Q: The target is a DNA repair protein from Pseudomonas.

Target sequence: MNIENRYTAAREKFFAENPRALTQIESVKPAVIEACGVTVDEYREQQRLVIFAEAARSRGLEIDEFVIRLLAESPEQANEWRLDQHRKIAAALGIDWDEYKQLNRIAG

Starting minibinder: MKIPLFKKTLEEGYKVIDELQEMIFPFVSGETKGYVREVRRMLVKRGLDDLLIIMFENVVDKLRDGEMTDKELLDQLKRVIEALIRLP

A model of the two together, with the target as the first chain:
């Protein structure tokens, strides 16, 4: 599962487990949203993103870690996903993977 | 894609709204400024700060691009007030 799909799946799982947050978003009447020049779907999607980010922040977690904790089915899968993120960061920074692992004390 | 972190403390939210309002004001008449302040007051009172920010961001972009006139903004602000008055 790629990173974008993990974020989407994590948000879906979060709101499935926290239906009150979804109900609160949907309580804002469409007529008010549309008068502000904003589509209902855009507003509600933006609100889902904000509330999801705040849920991570309230737990003291970065978004990436919150996503992993919501979706990973085992400690092994969680570690695999964390390692995959490190590989992508090293590639984006142009840092040799073995050097990156040593600097960040990653086994493997 | 990174998830944007929009939610700020209440104080940070007011600062963003103030900044957006200051970006709007050079483009608009005194009458429209009054309606901007009233719509701001009404939306903030109802806890709709995030909706206000989205609307103001869109207005700033359209004013800067010349895609929105003073009269068009005034008419939009009047529609927002009307929608808010009809809904408790």
């Amino acid at each position: 599962m790629n990173i974008e799909n993990r974020y989407t799946a994590a948000r879906e799982k979060f709101f499935a487990e926290n239906p009150r947050a979804l109900t609160q978003i949907e309580s804002v009447k469409p007529a008010v949203i549309e008068a502000c020049g904003v589509t209902v779907d855009e507003y509600r999607e933006q609100q889902r993103l904000v509330i999801f980010a705040e849920a991570a922040r309230s737990r003291g977690l970065e978004i990436d870690e919150f996503v992993i904790r919501l979706l990973a089915e085992s400690p092994e899968q969680a570690n695999e996903w964390r390692l995959d993120q490190h590989r992508k960061i090293a590639a984006a920074l142009g840092i040799d993977w073995d050097e990156y692992k040593q600097l960040n004390r990653i086994a493997g | 894609m990174k998830i944007p972190l929009f939610k700020k403390t209440l104080e940070e939210g007011y600062k963003v709204i103030d900044e957006l309002q200051e970006m709007i004001f050079p483009f608009v008449s005194g009458e429209t400024k009054g309606y901007v302040r009233e719509v701001r007051r009404m939306l903030v009172k109802r806890g709709l700060d995030d909706l206000l920010i989205i609307m103001f961001e869109n207005v700033v972009d359209k004013l800067r691009d010349g895609e929105m006139t003073d009269k068009e903004l005034l008419d939009q602000l009047k529609r927002v007030i009307e929608a808010l008055i009809r809904l408790p």

A: All structures and binding effects discussed here are computed predictions, not measurements.

Q: Relative to the start, is the design with binder mutations F6E and L51S a tighter or a looser binder?

A: Neither; predicted affinity is about the same, but the pose changes. The binder's L51, in helix 3, nestles among target I33, C36, V38 and Y43, whereas S51 lies against target Y100 and hydrogen-bonds to N104. The tie therefore doesn't show that serine suits the original site. Loop position 6 has no stable contact either way.

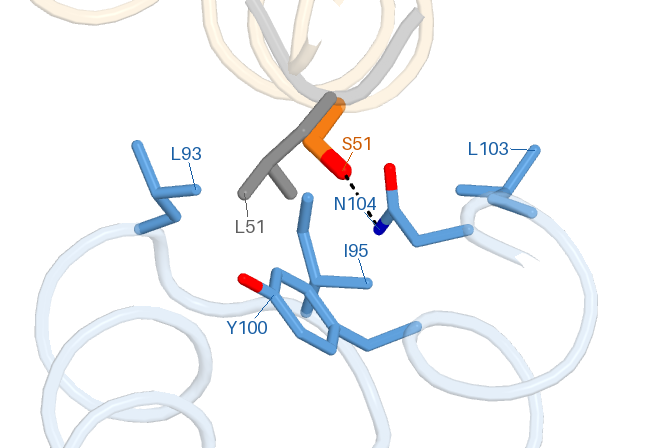
L51S, with the old binder overlaid on the new pose, showing the old side chain in gray, the new in orange and target L93, I95, Y100, L103 and N104 in blue. The close-ups each come from a single predicted structure, whose polar contacts are dashed; the text counts only contacts that most of the models share.

Q: Do I54A and V80L impair binding?

A: No; predicted binding is left intact. In helix 3, alanine only grazes target V38, where isoleucine meets both V38 and Q46. L80, in helix 4, still covers target A35 and C36. Binder N58 gains a hydrogen bond to the target's G37 backbone, perhaps compensating, and L87 replaces A83 against target V32.

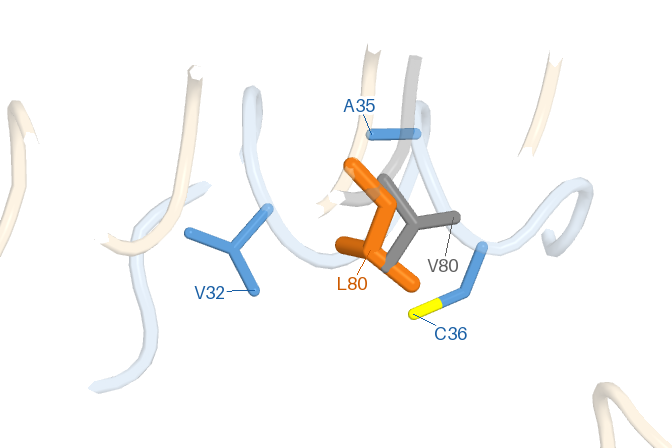
V80L beside target V32, A35 and C36.

Q: Is the design with I3W and N58Q predicted to be the better binder?

A: No, predicted comparable. Neither residue at loop position 3 engages the target, and the longer amide in helix 3 merely brushes target C36 in addition to G37 and V38.

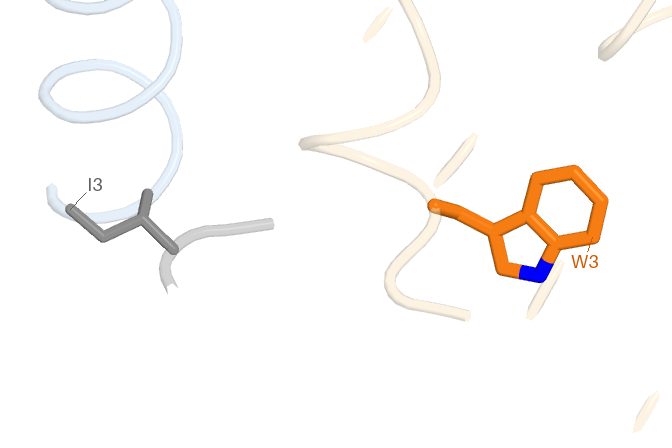
I3W, with the old binder overlaid on the new pose and no target residue near enough to draw.

Q: Would ordering F6L give me a better binder than I have now?

A: No, an equivalent one is expected. Leucine gives this loop position a nonpolar contact with target V50, apparently too little to matter.

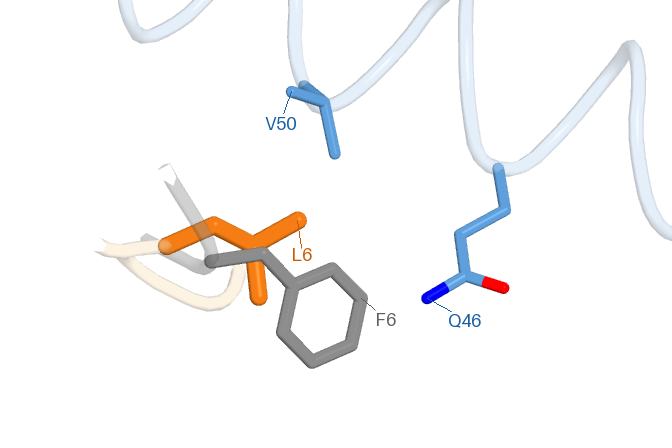
F6L near target Q46 and V50.

Q: Is I54M an upgrade or a downgrade?

A: A large predicted upgrade, and it becomes the incumbent. Isoleucine meets target V38 and Q46, while methionine lies across V38, E42 and Y43. Its longer, flexible, unbranched chain probably fits that surface better. Binder N58 also gains a hydrogen bond to the target's G37 backbone, and L87 reaches target V32.

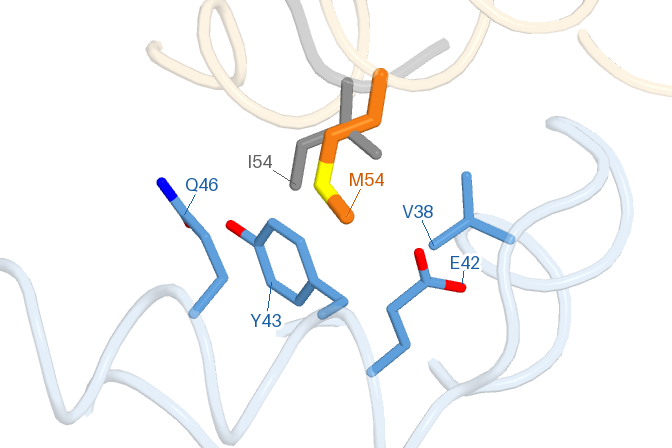
I54M with target V38, E42, Y43 and Q46.

Q: Good or bad for binding: adding E57A and L87N?

A: Good, by prediction, and both carry forward. Position 57, in helix 3, has no lasting contact before or after, and loop residue N87 rests on target K29 and V32 as leucine does. Binder F6 now settles against target L49 and V50, but the mutated residues' own contacts don't explain the gain.

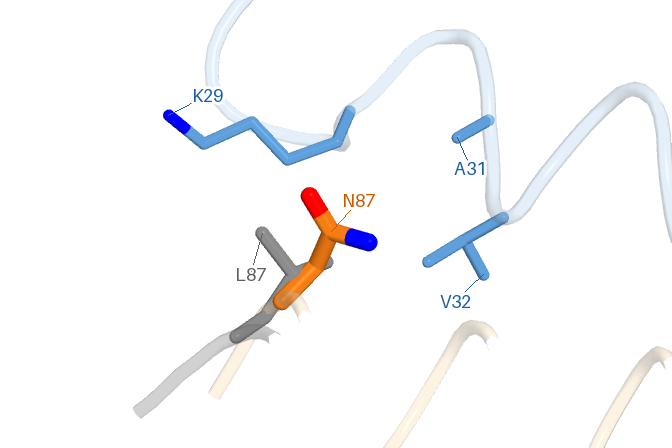
L87N beside target K29, A31 and V32.

Q: Relative to the incumbent, do F6E and K15E make binding tighter or looser?

A: Neither; modelled affinity matches the incumbent's. E6 keeps target L49 and V50, adds A53 and hydrogen-bonds through its backbone to R57. Placing a charge by nonpolar residues may offset those additions. Position 15, in helix 1, stays out of the interface.

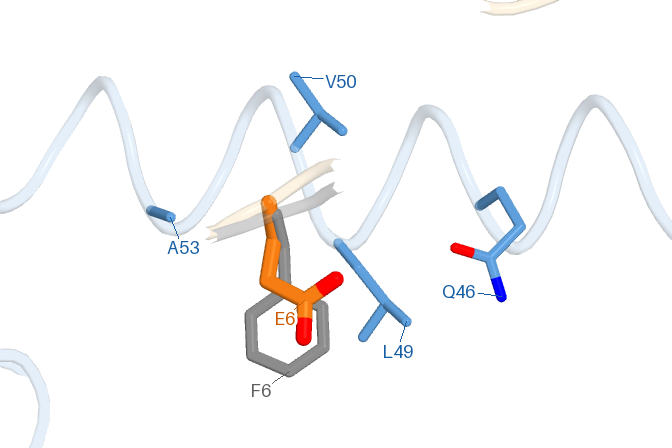
F6E with target Q46, L49, V50 and A53.

Q: Do M54Y and Q76I impair binding?

A: Yes, predicted binding is severely impaired. The rigid tyrosine ring keeps target V38 and Q46 but loses E42 and Y43. In helix 4, isoleucine's side chain cannot make glutamine's hydrogen bonds to the target backbone at A35 and C36. Binder F6 also leaves target L49 and V50. Either mutation could be responsible.

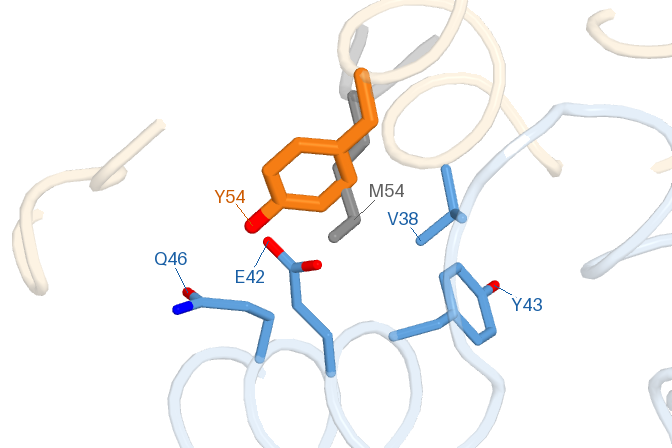
M54Y with target V38, E42, Y43 and Q46.

Q: Is the L43M design predicted to be the better binder?

A: No, predicted comparable. Methionine reaches from helix 2 to rest on target C36, which leucine only skims. Other binder residues already surround C36, so there may be little left to gain.

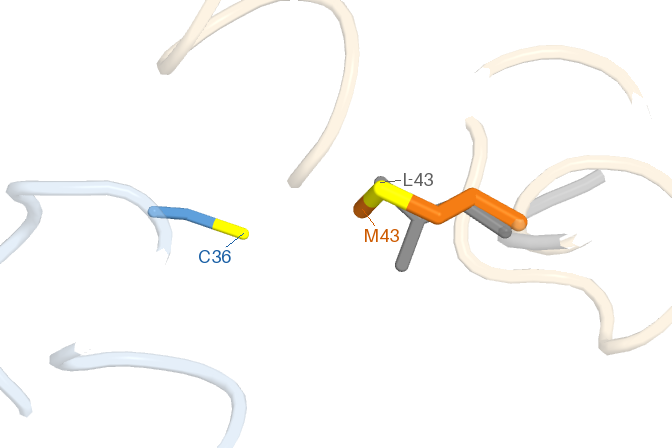
L43M beside target C36.

Q: Would ordering Q76R with A83M give me a better binder?

A: No, an equivalent one is expected. R76 keeps the hydrogen bond to the target's C36 backbone but drops the one to A35. M83, also in helix 4, spreads from target V32 onto A31 and A35, and the binder's F6 backbone bonds to target R57. Gains and losses may cancel.

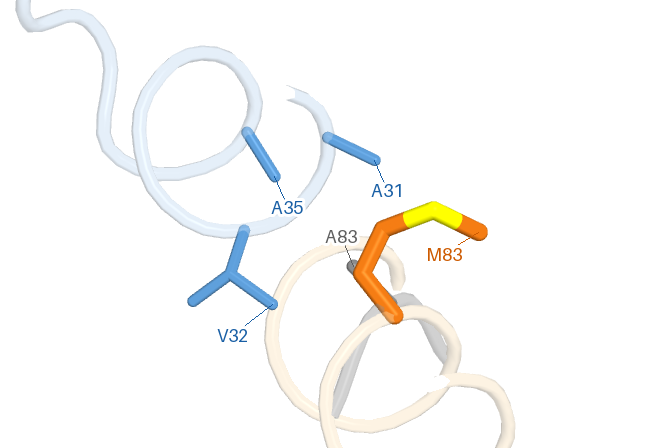
A83M with target A31, V32 and A35.

Q: Is F6V with M54H an upgrade or a downgrade?

A: A predicted downgrade. Valine gives up target L49 and V50 and scarcely reaches A53. Histidine keeps target V38 and E42 and hydrogen-bonds to Q46, but loses Y43. Reduced nonpolar packing at either position could account for the drop.

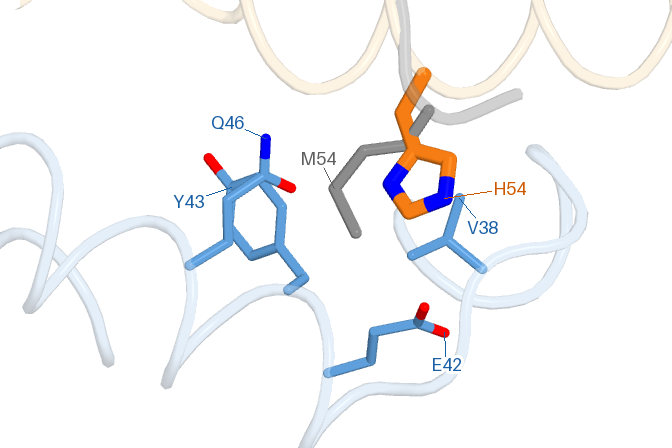
M54H with target V38, E42, Y43 and Q46.

Q: Good or bad for binding: F6A with G13K?

A: Good, as computed, and this design is the new incumbent. Alanine still contacts target L49 and V50, and its backbone gains a hydrogen bond to R57. K13, in helix 1, lightly touches target V50 and E54, where glycine has no steady contact. Attraction to the acidic E54 may help, but neither mutation is tested alone.

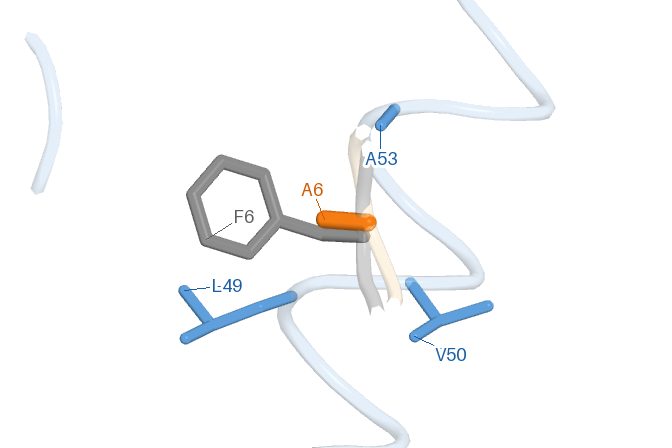
F6A beside target L49, V50 and A53.

Q: Relative to the incumbent, is the M54K design tighter or looser?

A: Far looser, by prediction. Lysine keeps target V38 and forms a salt bridge with E42, but loses Y43 and Q46, while binder N58 loses its bond to target G37. The charge pair apparently cannot replace methionine's nonpolar fit.

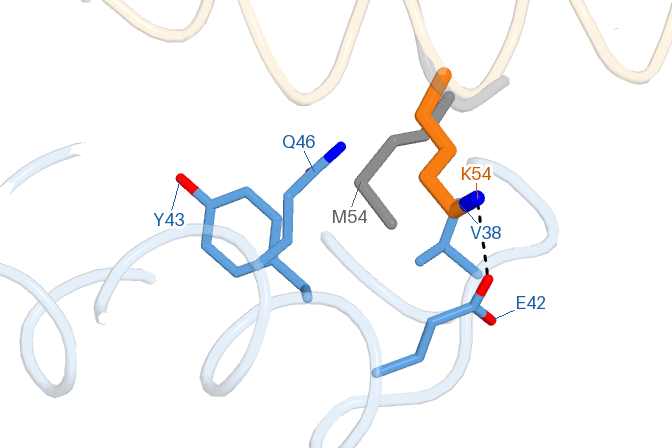
M54K with target V38, E42, Y43 and Q46.

Q: Do K13I and A83S impair binding?

A: Yes, modelled binding is impaired. Isoleucine lacks lysine's charge and its faint contacts with target V50 and E54. S83 still meets target V32, though a hydroxyl may suit that nonpolar neighbour less well. Binder A6 also loses target V50 and the bond to R57. The blame can't be divided between the mutations.

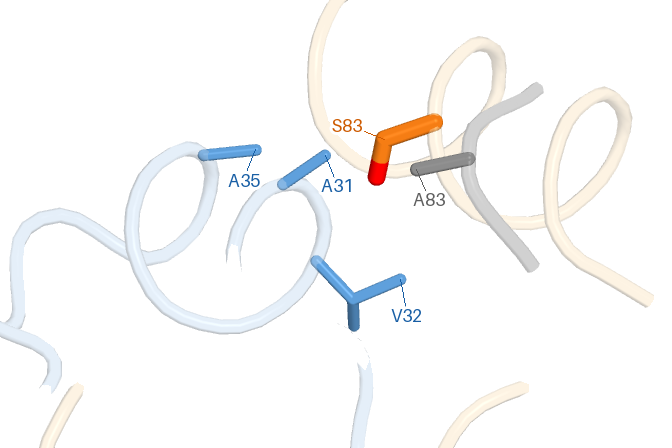
A83S near target A31, V32 and A35.

Q: Is the design with A6E and D65N predicted to be the better binder?

A: No, predicted comparable. E6 retains alanine's contacts and adds a hydrogen bond to target Q46, which binder L5 now leans against too. Competition from water may limit that bond's value. Position 65, in helix 3, remains outside the interface.

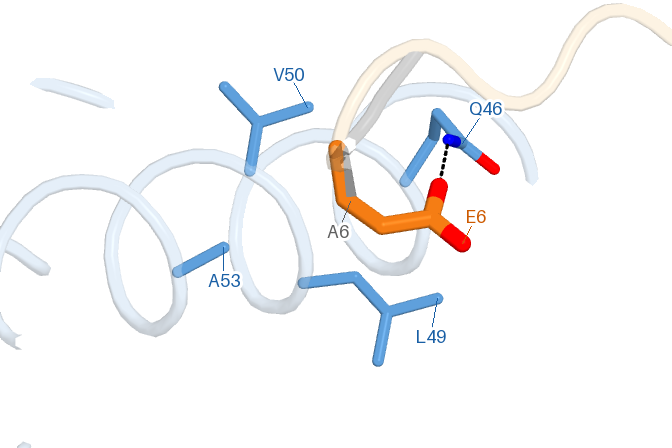
A6E with target Q46, L49, V50 and A53.

Q: Would ordering L5V with M55I give me a better binder?

A: No, a much worse one is expected. In the loop, valine loses leucine's slight contact with target Q46 and V50. I55 still meets target C36, but its branching may fit poorly in helix 3. Binder A6 loses target V50 and R57, and N58 loses target G37, suggesting a wider shift caused by either or both mutations.

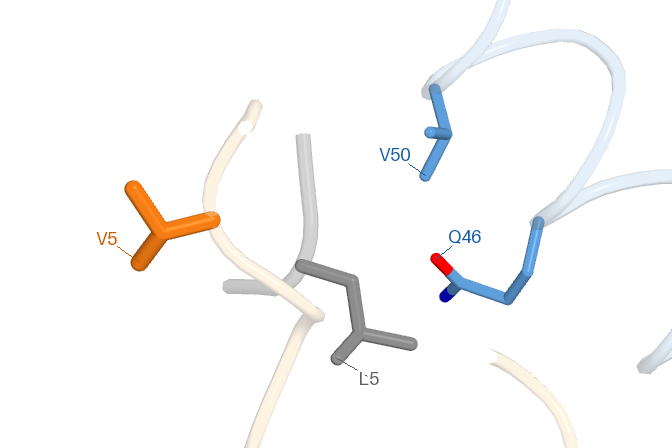
L5V with target Q46 and V50.

Q: Is A6M with M55V an upgrade or a downgrade?

A: A predicted downgrade. Both positions keep their contacts, yet binder N58 and Q76 lose hydrogen bonds to the target backbone at G37 and A35, respectively. A branched residue at 55 again accompanies a loss, which points to that position without isolating it.

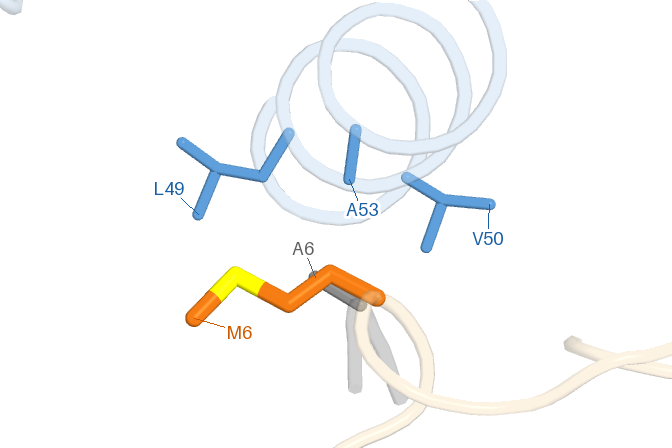
A6M beside target L49, V50 and A53.

Q: Good or bad for binding: K8L with L84P?

A: Neither, by prediction. Loop position 8 only grazes target R57 either way. Proline, which often disrupts helices, moves position 84 in helix 4 from target V32 to K29 and A31. Binder N87 also leaves V32, but I85 takes over there and makes a backbone-to-backbone hydrogen bond with target K29, while A83 gains target A31. The rearrangement seems to compensate.

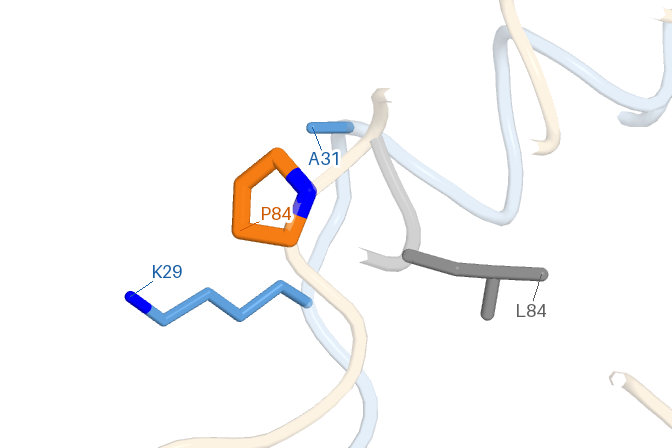
L84P with target K29 and A31, the old binder overlaid on the new pose.

Q: Relative to the incumbent, do N58L and N87S make binding tighter or looser?

A: Neither; computed affinity is about level. Leucine forfeits the hydrogen bond to target G37, only brushing it and V38, and the smaller S87 keeps target K29 but not V32. Neither lost contact appears essential.

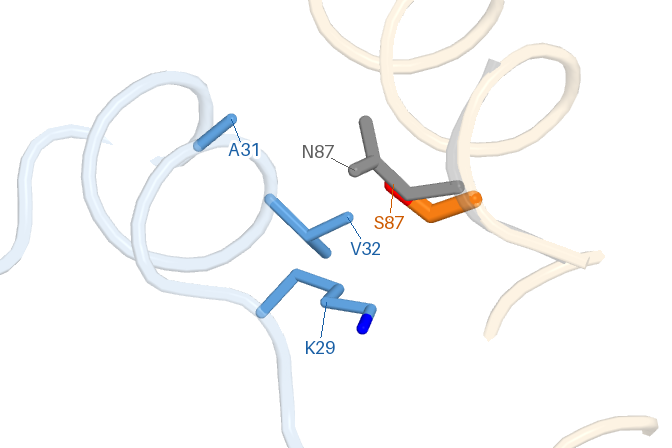
N87S near target K29, A31 and V32.

Q: Which design is best overall?

A: The one carrying F6A, G13K, I54M, E57A and L87N. It is predicted to bind far better than the start, with a confidently modelled interface.

Its sequence: MKIPLAKKTLEEKYKVIDELQEMIFPFVSGETKGYVREVRRMLVKRGLDDLLIMMFANVVDKLRDGEMTDKELLDQLKRVIEALIRNP

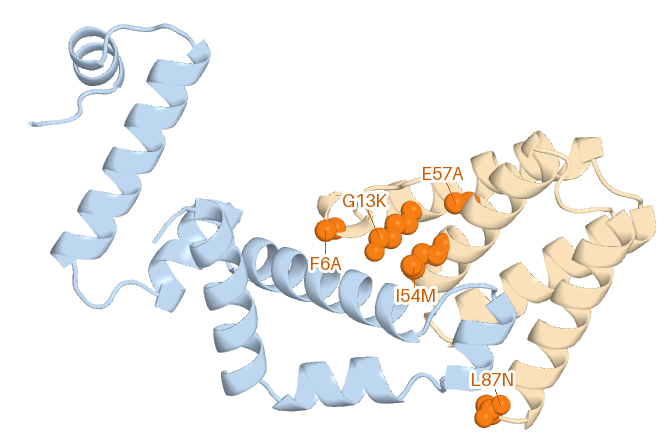
The final complex, with the target in pale blue, the binder in pale orange and side chains that differ from the start as orange spheres.

Q: What does this target want from a binder?

A: The predictions favor a nonpolar core on binder helix 3: L51 among target I33, C36, V38 and Y43, M54 across V38, E42, Y43 and Q46, and M55 on C36. Methionine at 54 has the clearest support. Around this core, binder L48, V80, A83 and L84 cover target V28, V32, A35 and C36. Polar D50 hydrogen-bonds to target Q47, and Q76 and the apparently replaceable N58 bond to the target backbone. At the edge, the favored pairing is a small A6 on target L49 and V50 with a positive K13 near target E54, though position 6 tolerates varied side chains.

The predictions argue against lysine at 54. Less certainly, because these mutations come in pairs, they also disfavor rings at 54, isoleucine or valine at 55, a nonpolar residue at 76, and K13I with A83S. Extra contacts at the rim often bring no predicted gain, so the fit of the core comes first.